# Antibody Fv mutations against a cupin domain-containing protein

The target is a cupin domain-containing protein from Actinomycetes.

Target sequence: MRITRLADGELFNPPGHTGVGPVRLQGGDATPTDEFSVVLSHYLPGATAGLAPQVSETVYVVLSGALVMTSGGEEATLQPYDSVHFTTGTTRTVENRTHLPASMLVIRATPRTEEQI

Starting Fv, with heavy and light chains each numbered sequentially: VH: EVQLVESGGGLVQPGGSLRLSCAASGFTFSSYWMNWVRQAPGKGLEWVGEIFLKKDGYTTHYAESVKGRFTISRDDSKNSLYLQMNSLKTEDTAVYYCARGPGYIYRRGRRIVPEAPWGQGTTVTVSS VL: DIVMTQTPLSLSVTPGQPASISCKSSQSLDSYDGYNRINWVLQKPGQSPQRLIYEIKKRDSGVPDRFSGSGSGTDFTLKISRVEAEDVGVYYCMQEYYFHTFGQGTKLEIK

This is the structural model for those sequences.
Amino acid sequence: MRITRLADGELFNPPGHTGVGPVRLQGGDATPTDEFSVVLSHYLPGATAGLAPQVSETVYVVLSGALVMTSGGEEATLQPYDSVHFTTGTTRTVENRTHLPASMLVIRATPRTEEQI
Amino acid sequence: EVQLVESGGGLVQPGGSLRLSCAASGFTFSSYWMNWVRQAPGKGLEWVGEIFLKKDGYTTHYAESVKGRFTISRDDSKNSLYLQMNSLKTEDTAVYYCARGPGYIYRRGRRIVPEAPWGQGTTVTVSS
Amino acid sequence: DIVMTQTPLSLSVTPGQPASISCKSSQSLDSYDGYNRINWVLQKPGQSPQRLIYEIKKRDSGVPDRFSGSGSGTDFTLKISRVEAEDVGVYYCMQEYYFHTFGQGTKLEIK
């Protein structure tokens, strides 16, 4: 059992994000995982994640506030504990259109190709 | 033994169309993302686009310079990757390479990064 | 869109001397999954490109240990500790975080 305390979570700067403060909880060098990573992302009022493809199967779970997701011409606002699933290669945007901060978990599978041995 | 062999290059007029093929062998083609990369004469490498797997709905992405004109497809039953090029321009003149995309193989809990082979290229010349 | 800028664009090196190639990205390239998506690709004269370094610093199979990669954020470097005649060619950095882009290439020649 390996615990990551929030205060020890790695801060990082992904491309295409404005006003977003991600905190790596599991899946970094100090917190290695084999099958998936977990990031807590904080979205300031008006924060955005630009149109980007998912490098692997991804799930978002909103924890607080409200976040607007777009993909494939569809748009949805997610409330706390709503979740969204993206297949590998799917492009999406995320936006906090409110005057309150929002947060979500980003759960992402480790990218892989299955090949029989 | 892993091999990628491009074909279908040639001379074409501006506004014309051409279809490139890439024949793959020596690996499980259906398990790998695939890329097209081009190189104009005397210039550097330029990514053209990618195609994902059947389980991902064969999603494709393109460089802005070719979006709307080029279409990537694959036939997993024939181990073949395709590039359909429409509305060709003189700036599309290049050697076109197919390349196996990045990926990971998990073998008994270990992550293995496979080789990233490239084909030998096929030449497309677009001249007025 | 992420631009990768290489310096120098051309490099002439006496055999046995070191070489260093810089690659700078227009944005920070941290990833959510901790997976590094910076590669170095070599195209030898008359040959197809081949991957040399993956995940910033990991050598592909058969790549001599005189090649090393480093970097983080926006700054990445390929070093050759002692250049040999077979090292001639064009070196490209590339990123796979946000679609795919290559640097302009660095031509390495032997004096």

All structures and outcomes here are computed predictions, not laboratory measurements.

## 1. Heavy D56W + heavy P102S

With heavy D56W + heavy P102S, the interface is predicted to bind about as well as before. Tryptophan rests against target T88 as aspartate does, so its bulk finds no new partner. Heavy position 102 has no stable contact either way. The starting Fv remains the parent sequence, the best design so far.

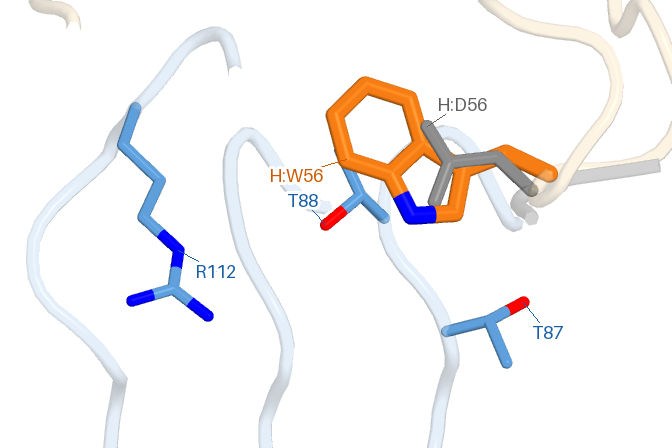
Heavy D56W near target T87, T88 and R112, with the old side chain gray, the new one orange and the target blue. Dashes in these pictures mark polar contacts in a single prediction; the text counts only contacts that most of the models share.

## 2. Heavy K55W + light G34D

The affinity of heavy K55W + light G34D is estimated to be far below that of the parent sequence. Originally, heavy K55 only grazes target T88, and light G34 target R24. The candidate cannot be placed reliably, so contacts do not explain the drop.

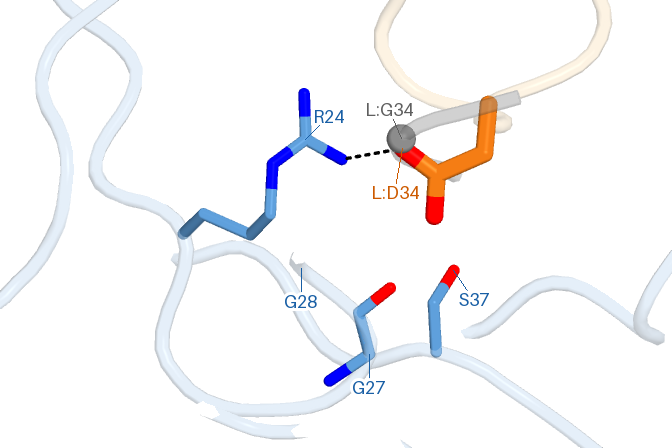
Light G34D near target R24, G27, G28 and S37.

## 3. Heavy Y104I + light D33Q

With heavy Y104I + light D33Q, predicted engagement fades. Heavy Y104 lies against target P111 and R112 and pairs backbones with target T113, while light D33 skims target R24 and its surroundings. Isoleucine may fit the proline less well than a flat ring, but the candidate's pose is too uncertain to tell.

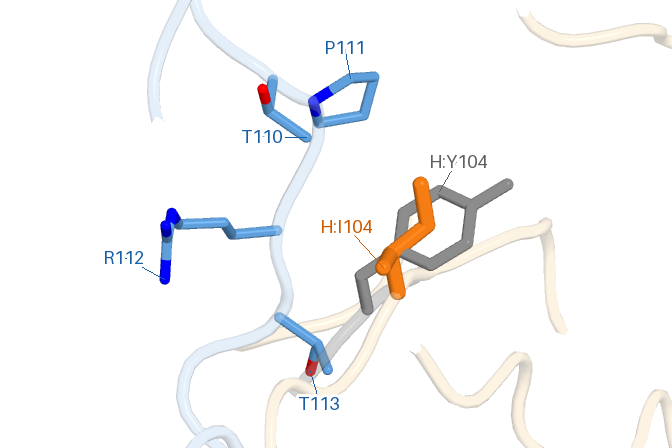
Heavy Y104I beside target T110 through T113.

## 4. Light D33Y + light Y98F

The mutation set light D33Y + light Y98F is predicted to underperform the parent sequence. Light Y98 contacts target L51 and A52 and hydrogen-bonds to the L51 backbone, whereas light D33 makes only glancing contacts. Losing a hydroxyl or adding bulk could hurt, but no dependable pose emerges to distinguish them.

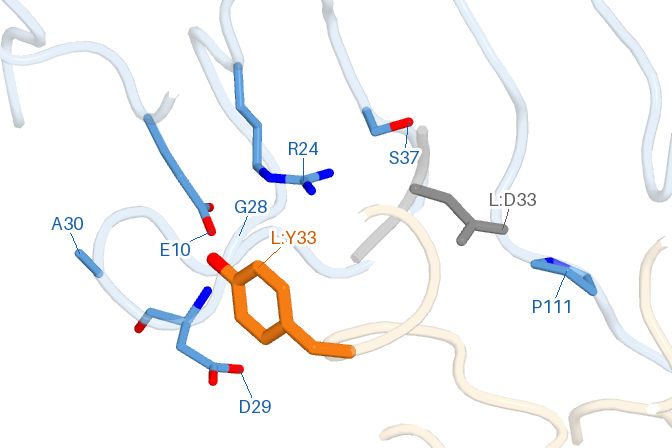
Light D33Y, overlaid on the earlier pose, near target R24, S37 and P111.

## 5. Heavy W33R + light E96M

Predicted binding by heavy W33R + light E96M far surpasses that of the parent sequence. Heavy W33 leans on target T88, while the arginine instead hydrogen-bonds to the backbone of target V55, plausibly a good match for a long, flexible donor. Light position 96 has no stable target contact before or after, though removing its charge may help indirectly. Neither mutation is tested alone, and both carry forward.

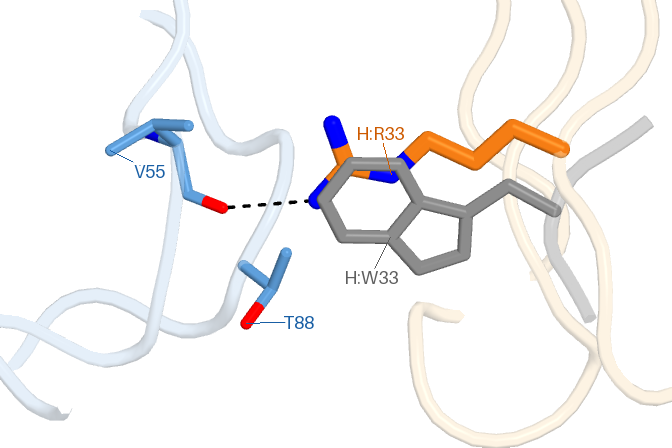
Heavy W33R with target V55 and T88.

## 6. Heavy G109R + light Y98D

When it comes to heavy G109R + light Y98D, modelled binding gets worse. Light D98 keeps contact with target A52 but loses the tyrosine's packing and hydrogen bond at target L51, perhaps because aspartate is too short. Heavy R109 adds only a faint touch on target D34.

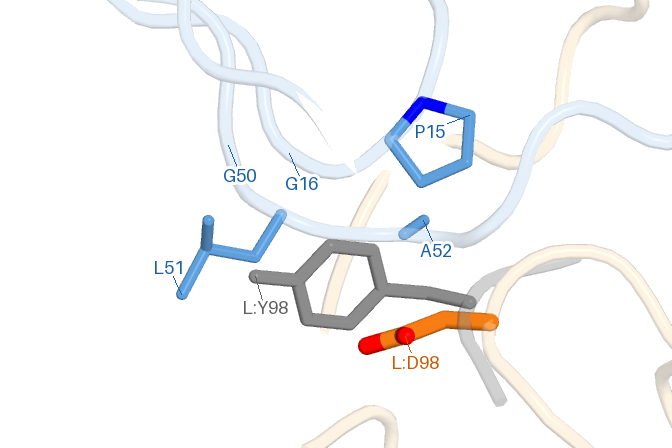
Light Y98D near target P15, G16, L51 and A52.

## 7. Heavy Y58G + heavy Y106F

For heavy Y58G + heavy Y106F, the interface is predicted to bind better. Heavy F106 retains the tyrosine's packing against target T110 and R112, suggesting the hydroxyl is dispensable. Heavy position 58 has no stable contact, but neighboring heavy T59 gains a hydrogen bond to the target G89 backbone, and heavy T28 gains bonds to target E115. Glycine may let its loop settle differently, although credit cannot be divided. Both mutations join the parent sequence.

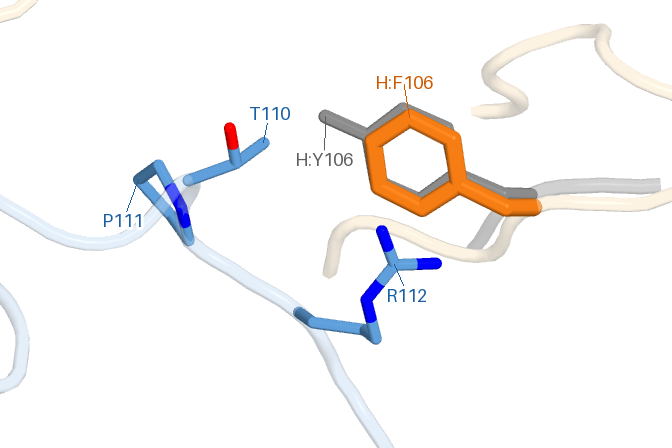
Heavy Y106F beside target T110, P111 and R112.

## 8. Light D30Y + light Y97A

The affinity of light D30Y + light Y97A is estimated to be much lower than that of the parent sequence. Light Y30 keeps contact with target F12 and hydrogen-bonds to target E10 and R24, but gives up aspartate's bond to the target N13 backbone. Light position 97 still just brushes target P15, while light L29 loses its packing there. The new bonds may come at the expense of the loop's fit.

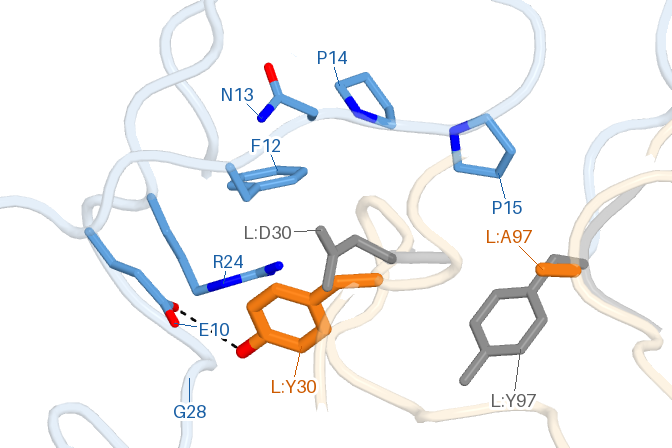
Light D30Y + light Y97A near target E10, F12, N13, P15 and R24.

## 9. Light R37T + light Y97W

With light R37T + light Y97W, engagement is expected to weaken. The larger light W97 now packs against target P15, but the short light T37 loses arginine's contact with target V55. Heavy-chain hydrogen bonds to target E115 and G89 also disappear, and these losses may outweigh the added packing.

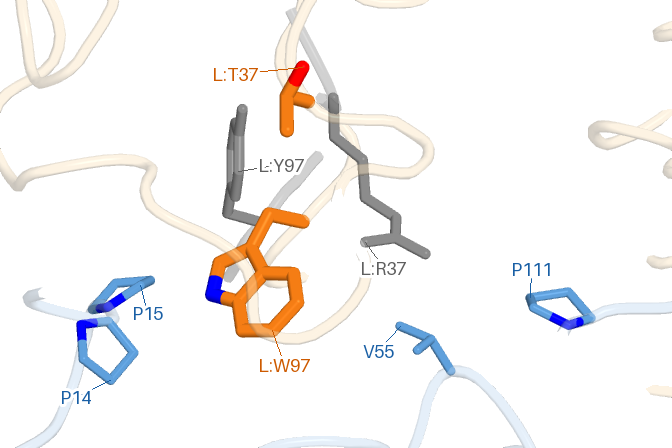
Light R37T + light Y97W near target P15 and V55.

## 10. Heavy F27R + light L29Q

The pair heavy F27R + light L29Q falls far behind the parent sequence in the prediction. Polar glutamine loses leucine's contact with the nonpolar ring of target P15. Heavy position 27 moves from grazing target E115 to packing against target I117. Although heavy R107 gains a salt bridge to E115, heavy T28 and heavy Y32 lose their hydrogen bonds to it, so either site could be responsible.

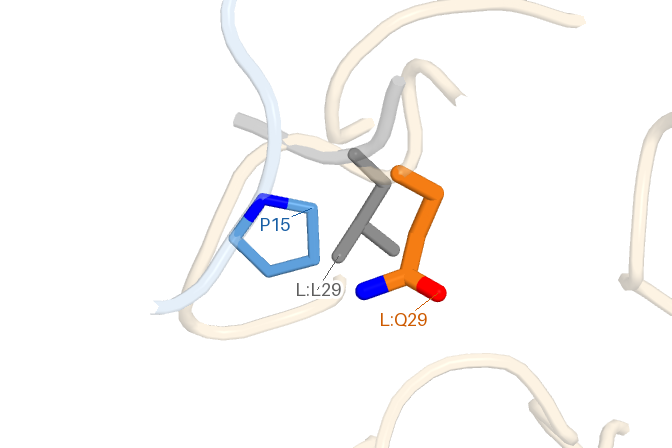
Light L29Q beside target P15.

## 11. Light S31D + light Y35S

Computed binding by light S31D + light Y35S trails the parent sequence by a wide margin. Light D31 keeps the backbone hydrogen bond to target R24 and adds a salt bridge to target R108. However, light S35 loses the ring's contact with target P111, and heavy-chain bonds to target E115 and G89 vanish. The charge pair apparently does not compensate.

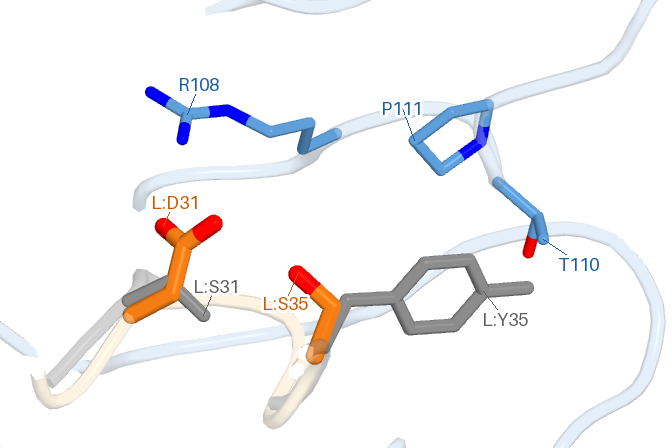
Light S31D + light Y35S near target R108, T110 and P111.

## 12. Heavy Y32W + heavy F52M

As for heavy Y32W + heavy F52M, predicted binding gets worse. Heavy W32 still contacts target T113 and hydrogen-bonds to target E115, but no longer packs against the latter. Heavy M52 retains target G89 and loses T88. The original rings seem to cover these surfaces better.

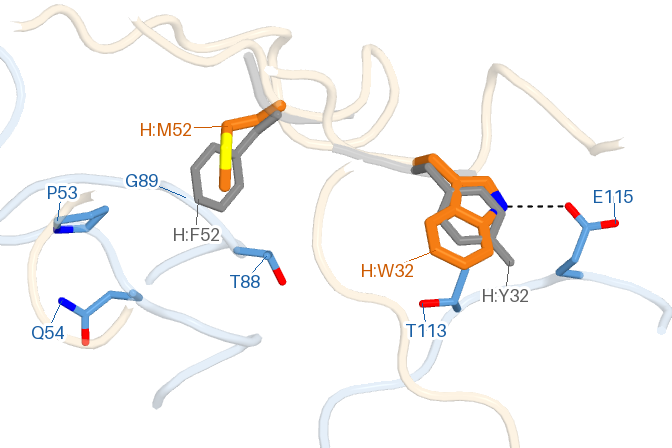
Heavy Y32W + heavy F52M near target T88, G89, T113 and E115.

## 13. Heavy T28I + heavy Y104F

For heavy T28I + heavy Y104F, the modelled interface binds worse. Heavy F104 preserves the tyrosine's contacts with target P111 and T113. Heavy I28, lacking a hydroxyl, trades threonine's hydrogen bonds to target E115 for packing against E115 and Q116. That is the likelier cause, since a carboxylate favors polar partners.

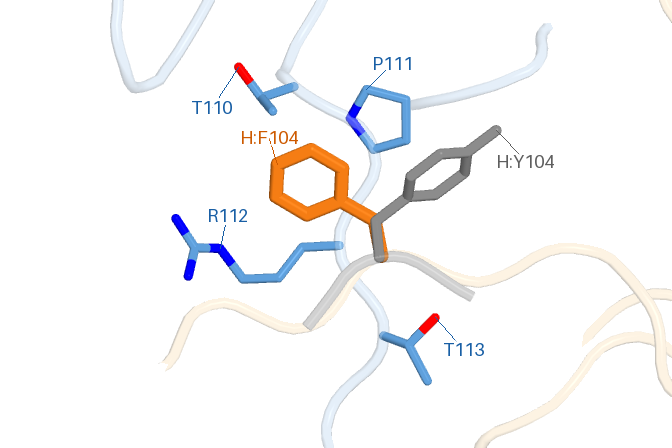
Heavy Y104F beside target T110 through T113.

## 14. Heavy F106Y + light S31D

The affinity of heavy F106Y + light S31D is estimated to be far below that of the parent sequence. The restored heavy Y106 keeps its contacts with target T110 and R112. Light D31 again forms a salt bridge to target R108, but light D30 loses packing against target N13 and light Y32 its bond to target S41. Both candidates containing light S31D drop sharply, suggesting that aspartate disturbs this loop.

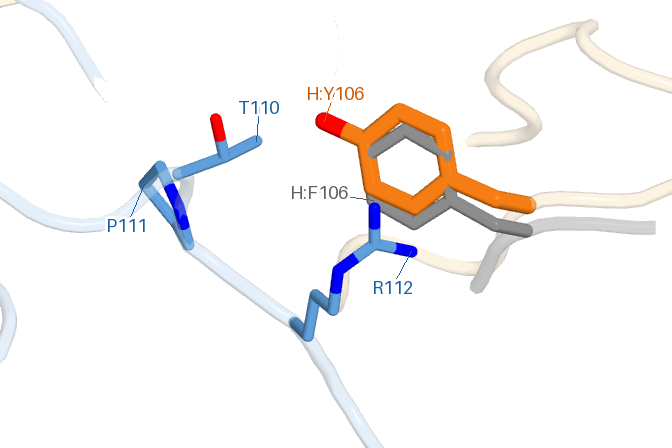
Heavy F106Y beside target T110, P111 and R112.

## 15. Heavy F27Y + light Y32M

With heavy F27Y + light Y32M, predicted engagement diminishes. Heavy position 27 only skims target E115 in either form. Light M32 retains target F12, P14, V39, V106 and the backbone bond to R24, but loses H17, P22 and the hydrogen bond to S41. This pocket appears to reward tyrosine's ring and hydroxyl over hydrophobicity alone.

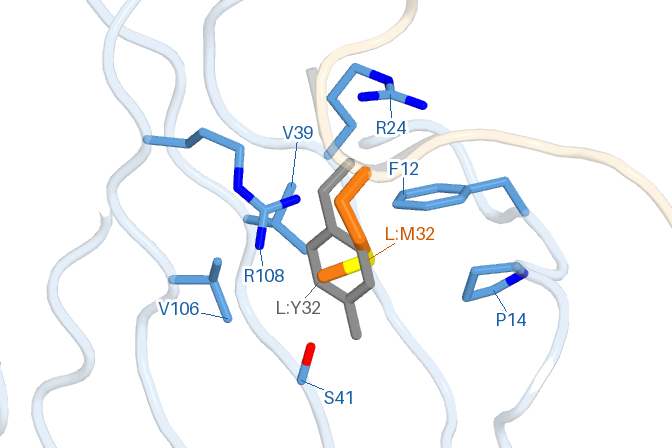
Light Y32M among target F12, P14, V39, S41 and V106.

## 16. Heavy Y104G + light S31M

The set heavy Y104G + light S31M is predicted to greatly underperform the parent sequence. Heavy G104 loses the packing against target P111 and the backbone bonds to target T113. Phenylalanine keeps both in candidate 13, so a ring may hold this backbone in place. Light M31 keeps its bond to target R24 and adds contact with target P15, leaving its share of the drop unknown.

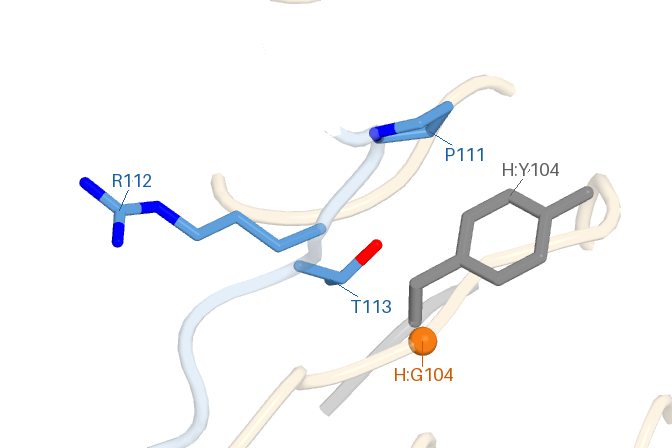
Heavy Y104G beside target P111, R112 and T113.

## 17. Heavy T28R + light D30W

Predicted binding by heavy T28R + light D30W lags far behind the parent sequence. Bulky residues replace two small polar ones that hydrogen-bond to target E115 and N13, respectively. This agrees with candidates 8 and 13, but without a reliable pose the cause stays uncertain.

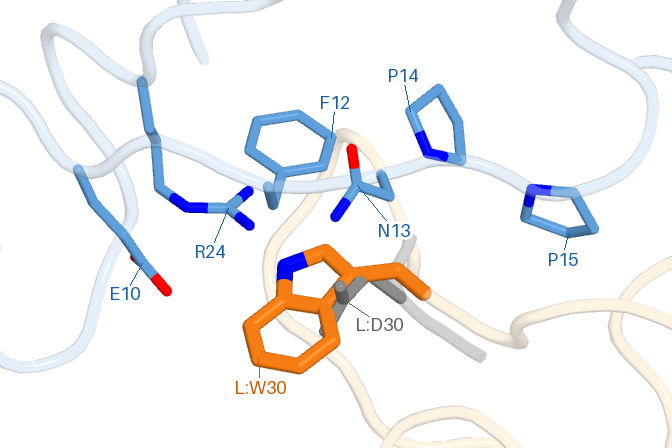
Light D30W near target F12, N13 and R24.

## What the predictions favor

The best design is candidate 7, carrying heavy W33R + heavy Y58G + heavy Y106F + light E96M. It has a confidently modelled interface and is predicted to bind far better than the starting Fv.

Final sequence: VH: EVQLVESGGGLVQPGGSLRLSCAASGFTFSSYRMNWVRQAPGKGLEWVGEIFLKKDGGTTHYAESVKGRFTISRDDSKNSLYLQMNSLKTEDTAVYYCARGPGYIFRRGRRIVPEAPWGQGTTVTVSS VL: DIVMTQTPLSLSVTPGQPASISCKSSQSLDSYDGYNRINWVLQKPGQSPQRLIYEIKKRDSGVPDRFSGSGSGTDFTLKISRVEAEDVGVYYCMQMYYFHTFGQGTKLEIK

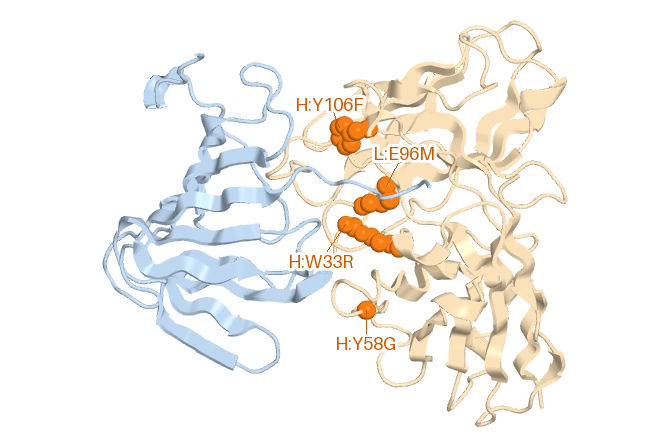
The final complex, with the target pale blue, the binder pale orange and mutated side chains as orange spheres.

Because mutations come in pairs, preferences at single positions are inferences. On the light chain, the predictions favor Y32 in the pocket around target F12 and S41, small polar D30 and S31 beside it, and nonpolar L29 against target P15. Light Y35, R37 and Y98 supply the reach to target P111, V55 and L51.

On the heavy chain, they favor hydrogen-bonding T28 and Y32 at target E115, F52 over target T88 and G89, and aromatic rings at 104 and 106 along target T110 to T113. Heavy R33 with light M96 gives the largest predicted gain, and heavy G58 with heavy F106 adds to it.

They disfavor shrinking the contacting rings, enlarging the small polar residues and placing aspartate at light 31. A new salt bridge or hydrogen bond is a poor guide when established contacts are lost alongside it.